The starting design was an antibody Fv set against a DUF5615 family PIN-like protein from Hymenobacter.

Target sequence: MRFVVDAGVGTSVEKLLRKLGHETTAVRDLDPHLPDVEVLALAARQTAIVVTMDKDFGDLIFKELRPHHGILLLRLDEATGPERATVVRLILEQHAAELPGRFAVFQHERLRISR

Starting Fv: VH: EVQLVESGGGLVQPGGSLRLSCAASGFTFSSYSMNWVRQAPGKGLEWVGEIGSETLGYTTHYAESVKGRFTISRDDSKNSLYLQMNSLKTEDTAVYYCARISVPLRSNSGKPNYDDPWGQGTTVTVSS VL: DIVMTQTPLSLSVTPGQPASISCKSSQSSLPIIANLLLNWVLQKPGQSPQRLIYEASNRDSGVPDRFSGSGSGTDFTLKISRVEAEDVGVYYCMQLLEPYTFGQGTKLEIK

Nothing was measured in a lab: all structures and outcomes were computed predictions. H: and L: mark the binder's heavy and light chains, and unprefixed residues belong to the target. Numbering is sequential along each chain.

The Fv straddled the target helix running from Pro82 to Ala96. CDR-H3 tucked H:Leu105 among Leu90, Ile91, Gln94 and Phe106, and paired its backbone with the strand at Leu111. In CDR-H2, H:Leu56 lay against Leu20, Arg89 and Glu93, while CDR-L1 covered the start of the helix and the loop before it.

## Mutant 1

With H:Ser53Asn and L:Leu30Asp, predicted affinity rose. The serine had only grazed Glu93, whereas the longer asparagine hydrogen-bonded to its backbone, and nearby H:Thr55 gained bonds to the backbone of Leu92 and Glu93. L:Leu30 had lacked a steady partner, but the aspartate took over contacts with Glu78 and Ala79 from L:Ile32. Either mutation could explain the gain, and both were kept.

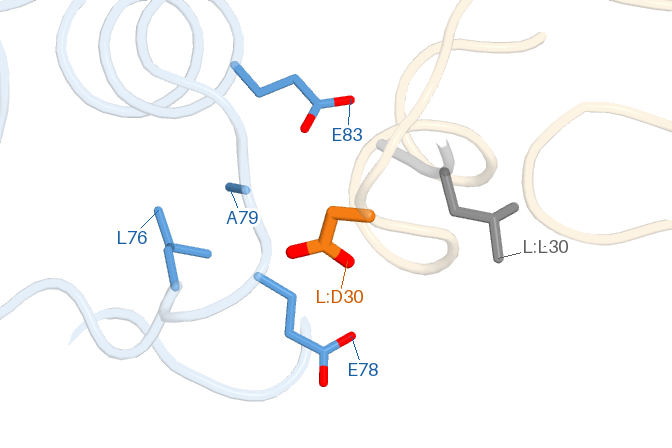
L:Leu30Asp beside Leu76, Glu78, Ala79 and Glu83 (blue), with the old side chain (gray) overlaid on the new pose and the new side chain in orange. These views use one predicted model apiece and draw its polar contacts as dashes; the description keeps to bonds found in a majority of the models.

## Mutant 2

L:Ile32Lys was predicted to stabilize the complex and was carried forward. Both side chains rested against Glu109, and an unfavorable approach between that glutamate and L:Glu55 disappeared. No salt bridge was seen, but a positive charge on CDR-L1 plausibly suited this acidic neighborhood.

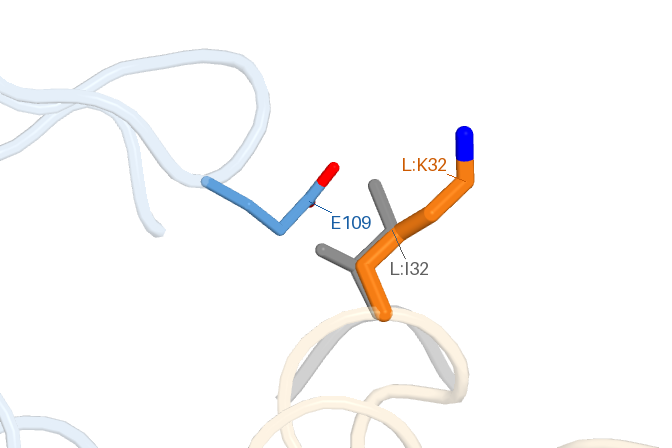
L:Ile32Lys next to Glu109.

## Mutant 3

L:Leu36Met left predicted affinity essentially unchanged. The leucine, in CDR-L1, had just reached Phe106, while the flexible methionine lay against both Phe106 and Glu109. The added contact brought no evident benefit, so leucine stayed.

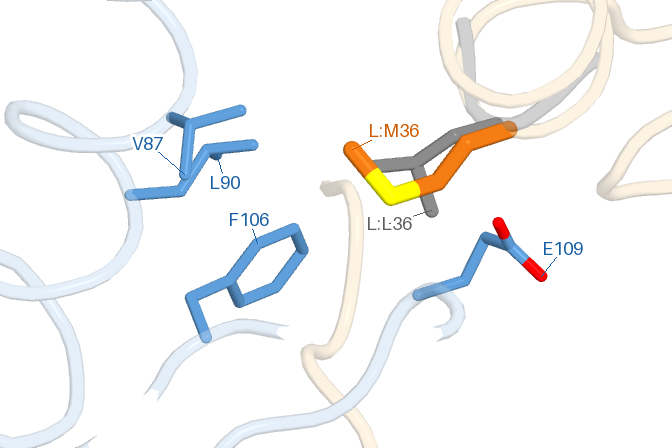
L:Leu36Met with Val87, Leu90, Phe106 and Glu109.

## Mutant 4

Together, H:Leu56Pro, L:Pro31Met and L:Tyr100Leu ranked far worse than the best design so far and were dropped. Proline kept only Glu93 of the leucine's partners, and H:Asn53 and H:Thr55 lost their hydrogen bonds to the target backbone, suggesting that it had distorted CDR-H2. In CDR-L3, replacing the tyrosine removed a hydrogen bond to Arg89. New packing of L:Met31 against Ala79 and Glu83 did not compensate, though no mutation could be blamed alone.

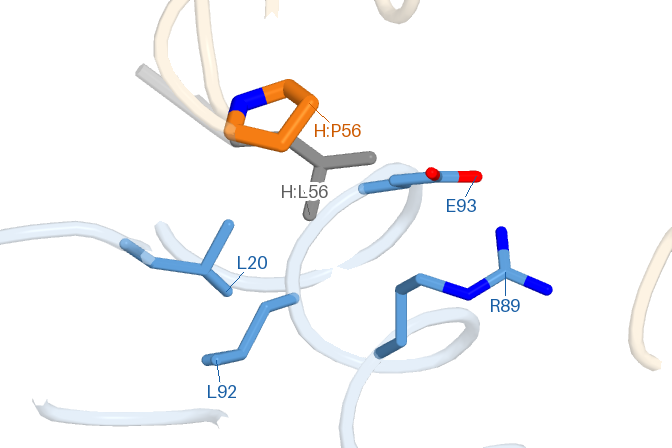
H:Leu56Pro among Leu20, Arg89, Leu92 and Glu93.

## Mutant 5

Predicted affinity fell sharply with H:Leu56Arg, H:Asn108Tyr and H:Ser109Phe. The arginine formed a salt bridge with Glu93 but brought positive charge close to Arg89, which lost its bridge to H:Glu50. H:Ser33 and H:Asn53 also lost their bonds to Glu93. In CDR-H3, the aromatic replacements gave up hydrogen bonds to Leu111, Ile113 and Glu98. Disruption at either site could have been responsible, and nothing was kept.

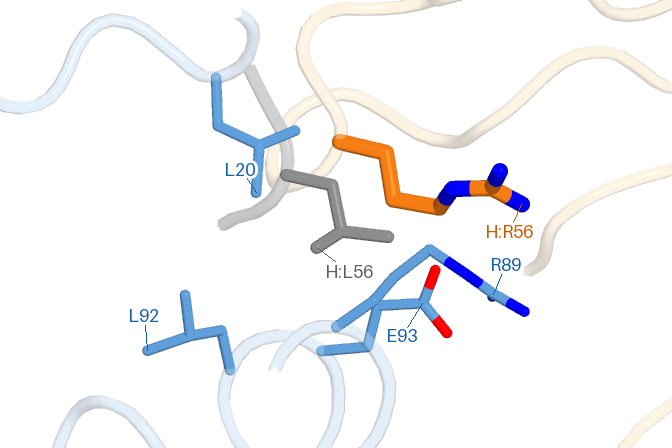
H:Leu56Arg with Leu20, Arg89, Leu92 and Glu93.

## Mutant 6

The combination of H:Thr55Pro, H:Leu105Ile and L:Ser29Gly ranked better and became the best design so far. Isoleucine stayed against Leu90, Gln94 and Phe106, traded Ile91 for His95, and added a hydrogen bond from its own backbone to His95. The other mutations removed hydrogen bonds: the threonine's to Leu92 and Glu93, and the serine's to Glu83. A better seat for CDR-H3 may have outweighed those losses, or rigid proline and flexible glycine may have suited their loops.

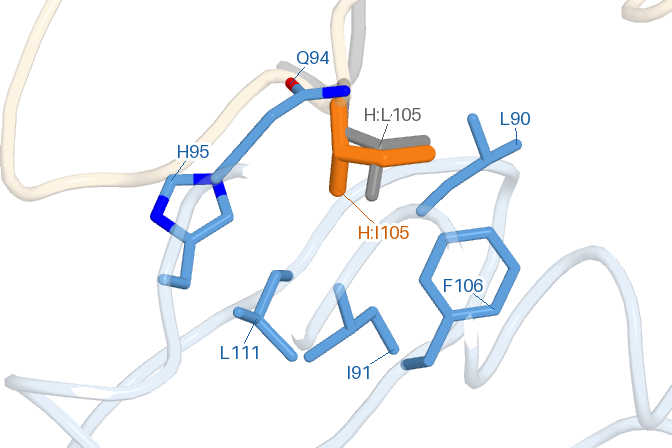
H:Leu105Ile amid Leu90, Ile91, Gln94, His95, Phe106 and Leu111.

## Mutant 7

H:Val103Trp, H:Ile105His and H:Asn108Tyr, all in CDR-H3, were predicted to destabilize the complex and were discarded. Tryptophan reached Phe106 but lost the valine's backbone bond to Gln94. Histidine left the isoleucine's largely hydrophobic site to bond with Arg110, and tyrosine leaned on Arg112 instead of bonding to Leu111 and Ile113. The loop apparently could not fit these larger residues while holding both helix and strand.

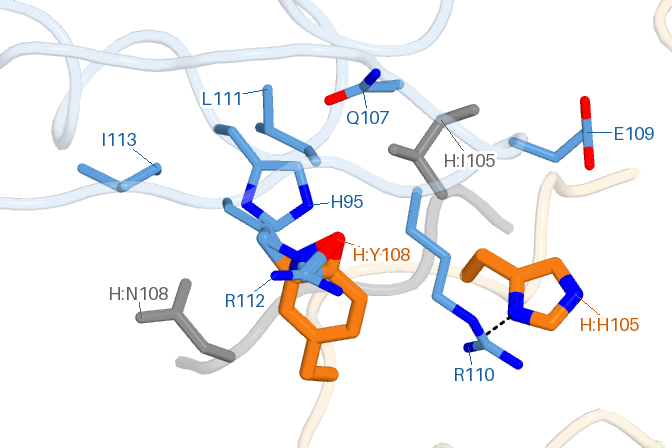
H:Ile105His and H:Asn108Tyr near His95, Arg110, Leu111, Arg112 and Ile113.

## Mutant 8

Predicted affinity fell with H:Ile105Met and L:Leu96Ser, so neither was retained. Methionine kept the isoleucine's partners and added Ile91 and Leu111, while L:Ser96, like the leucine, only brushed Thr86. The contacts did not explain the loss. Ordering a flexible methionine may have been costly, or serine may have supported CDR-L3 less well.

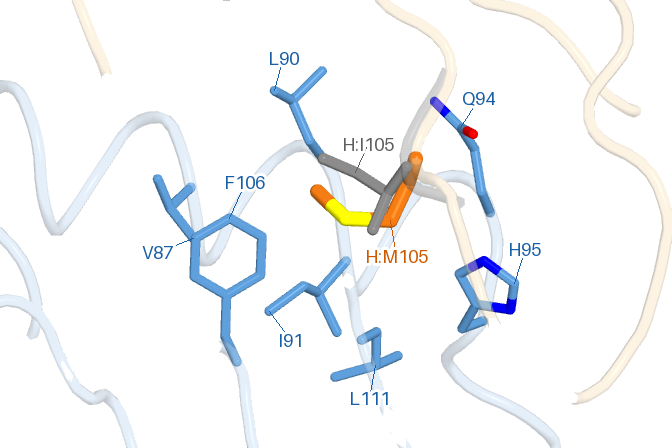
H:Ile105Met surrounded by Leu90, Ile91, Gln94, His95, Phe106 and Leu111.

## Mutant 9

H:Arg106Lys with H:Asn108Asp ranked about level with the best design so far, which stood. Lysine preserved the backbone pairing with Leu111 and avoided the arginine's close approach to Arg110. Aspartate formed a salt bridge with Arg110 but lost the asparagine's bonds to Leu111 and Ile113. Better charge matching may have offset weaker strand pairing.

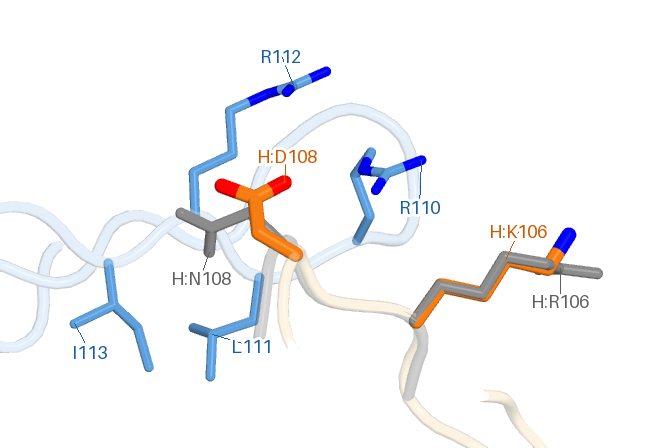
H:Arg106Lys and H:Asn108Asp along Arg110, Leu111, Arg112 and Ile113.

## Mutant 10

Predicted stability held steady with H:Ser107Tyr and L:Leu97Ile, and they were not adopted. Tyrosine exchanged the serine's contact with Leu111 for His95, Glu98 and Ile113. In CDR-L3, isoleucine kept Glu83 but lost Pro82 and Thr86, so gains and losses may have cancelled.

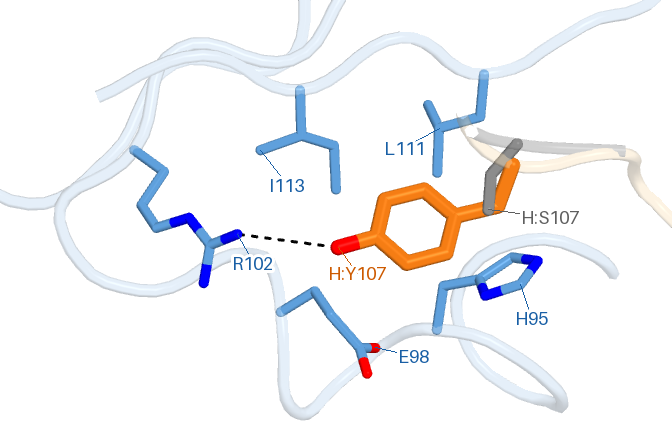
H:Ser107Tyr with His95, Glu98, Arg102, Leu111 and Ile113.

## Mutant 11

H:Pro55Asn and L:Leu96Gln made no clear difference to the ranking and were left behind. Asparagine restored the bonds to the Leu92 and Glu93 backbone that threonine had once made. Glutamine only skimmed Thr86 and Arg89, and L:Glu98 lost its salt bridge to Arg89, perhaps offsetting any benefit.

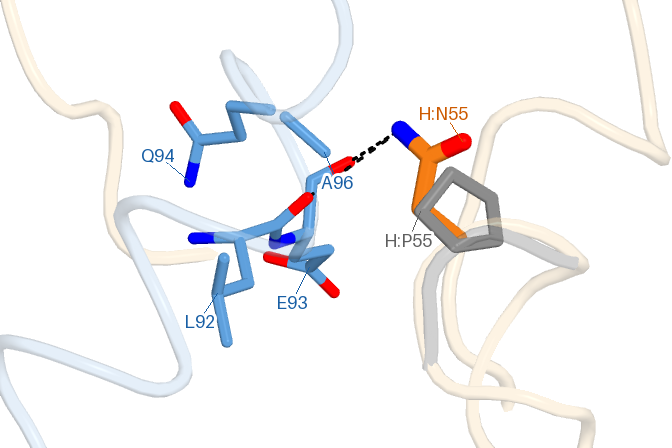
H:Pro55Asn beside Leu92, Glu93, Gln94 and Ala96.

## Mutant 12

With H:Leu56Asp, H:Ser109Thr and L:Tyr100Arg, predicted affinity stayed about the same, and the best design so far was unchanged. Aspartate surrendered most of the leucine's packing, and arginine replaced a hydrogen bond to Arg89 with a like charge. Threonine kept the bond to Glu98 and added packing there and on Ile113, while H:His61 bonded to Lys19. Unless these gains hid a large cost, losing H:Leu56 or L:Tyr100 was probably not enough to explain mutants 4 and 5.

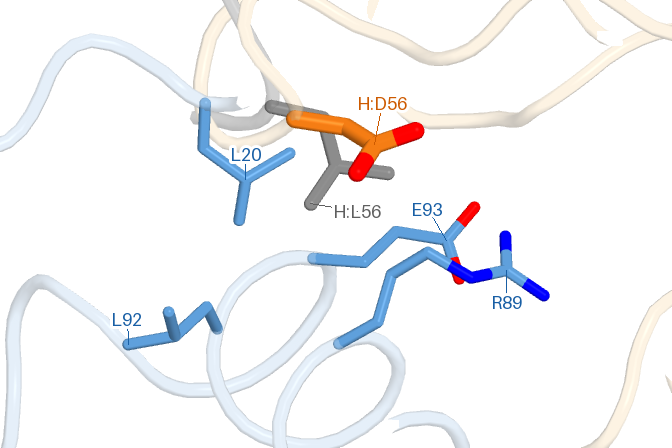
H:Leu56Asp facing Leu20, Arg89, Leu92 and Glu93.

## Mutant 13

H:Ser33Gly, in CDR-H1, ranked about the same and was not kept. Removing the hydroxyl cost a hydrogen bond to Glu93, and the salt bridge between H:Glu50 and Arg89 also vanished. Neither seemed essential, perhaps because water competes well for such polar groups.

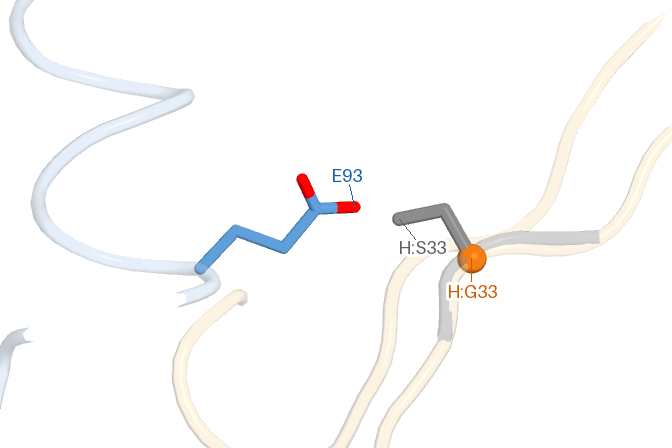
H:Ser33Gly opposite Glu93.

## Mutant 14

H:Pro55Trp, H:Asn108Glu and L:Lys32Tyr were predicted to destabilize the complex and were rejected. Tryptophan spread across Glu93, Ala96 and Ala97, but glutamate lost the asparagine's strand bonds without making the Arg110 salt bridge seen with aspartate. Tyrosine lay against His108 rather than Glu109, which again came close to L:Glu55. That fitted the charge argument from mutant 2, although the three effects could not be separated.

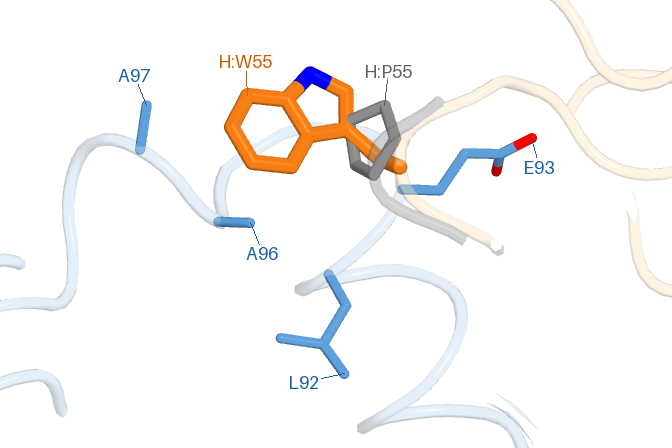
H:Pro55Trp with Leu92, Glu93, Ala96 and Ala97.

## What the predictions favored

Mutant 6 was the best design overall, ranking far better than the start, with a confidently predicted interface. It carried H:Ser53Asn, H:Thr55Pro, H:Leu105Ile, L:Ser29Gly, L:Leu30Asp and L:Ile32Lys.

Final Fv: VH: EVQLVESGGGLVQPGGSLRLSCAASGFTFSSYSMNWVRQAPGKGLEWVGEIGNEPLGYTTHYAESVKGRFTISRDDSKNSLYLQMNSLKTEDTAVYYCARISVPIRSNSGKPNYDDPWGQGTTVTVSS VL: DIVMTQTPLSLSVTPGQPASISCKSSQSGDPKIANLLLNWVLQKPGQSPQRLIYEASNRDSGVPDRFSGSGSGTDFTLKISRVEAEDVGVYYCMQLLEPYTFGQGTKLEIK

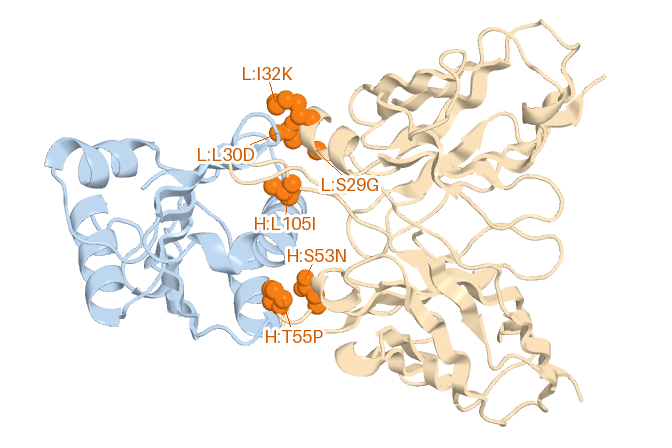
The final complex, with the target pale blue, the binder pale orange and the mutated side chains as orange spheres.

The predictions favored aliphatic residues, H:Val103 and H:Ile105, on the patch around Leu90 and Phe106, with the CDR-H3 backbone paired to Leu111. Short polar side chains suited the end of that stretch: Asn or Asp at H:108, and Ser or Thr at H:109. Around Arg89 and Glu93, H:Asn53 bonded to the helix backbone and H:Leu56 supplied packing, while H:Glu50, L:Glu98 and L:Tyr100 offered polar partners, several of them dispensable. On the light chain, L:Ile33, L:Leu37 and L:Leu97 covered the start of the helix, and lysine at L:32, facing Glu109, was the only gain shown in isolation.

The choices to avoid, all inferred from combined mutations, were proline or arginine at H:56, bulky replacements at H:103 and H:108, histidine or methionine at H:105, and phenylalanine at H:109. Overall, the predictions favored matched charge and a well-seated CDR-H3 over simply adding contacts.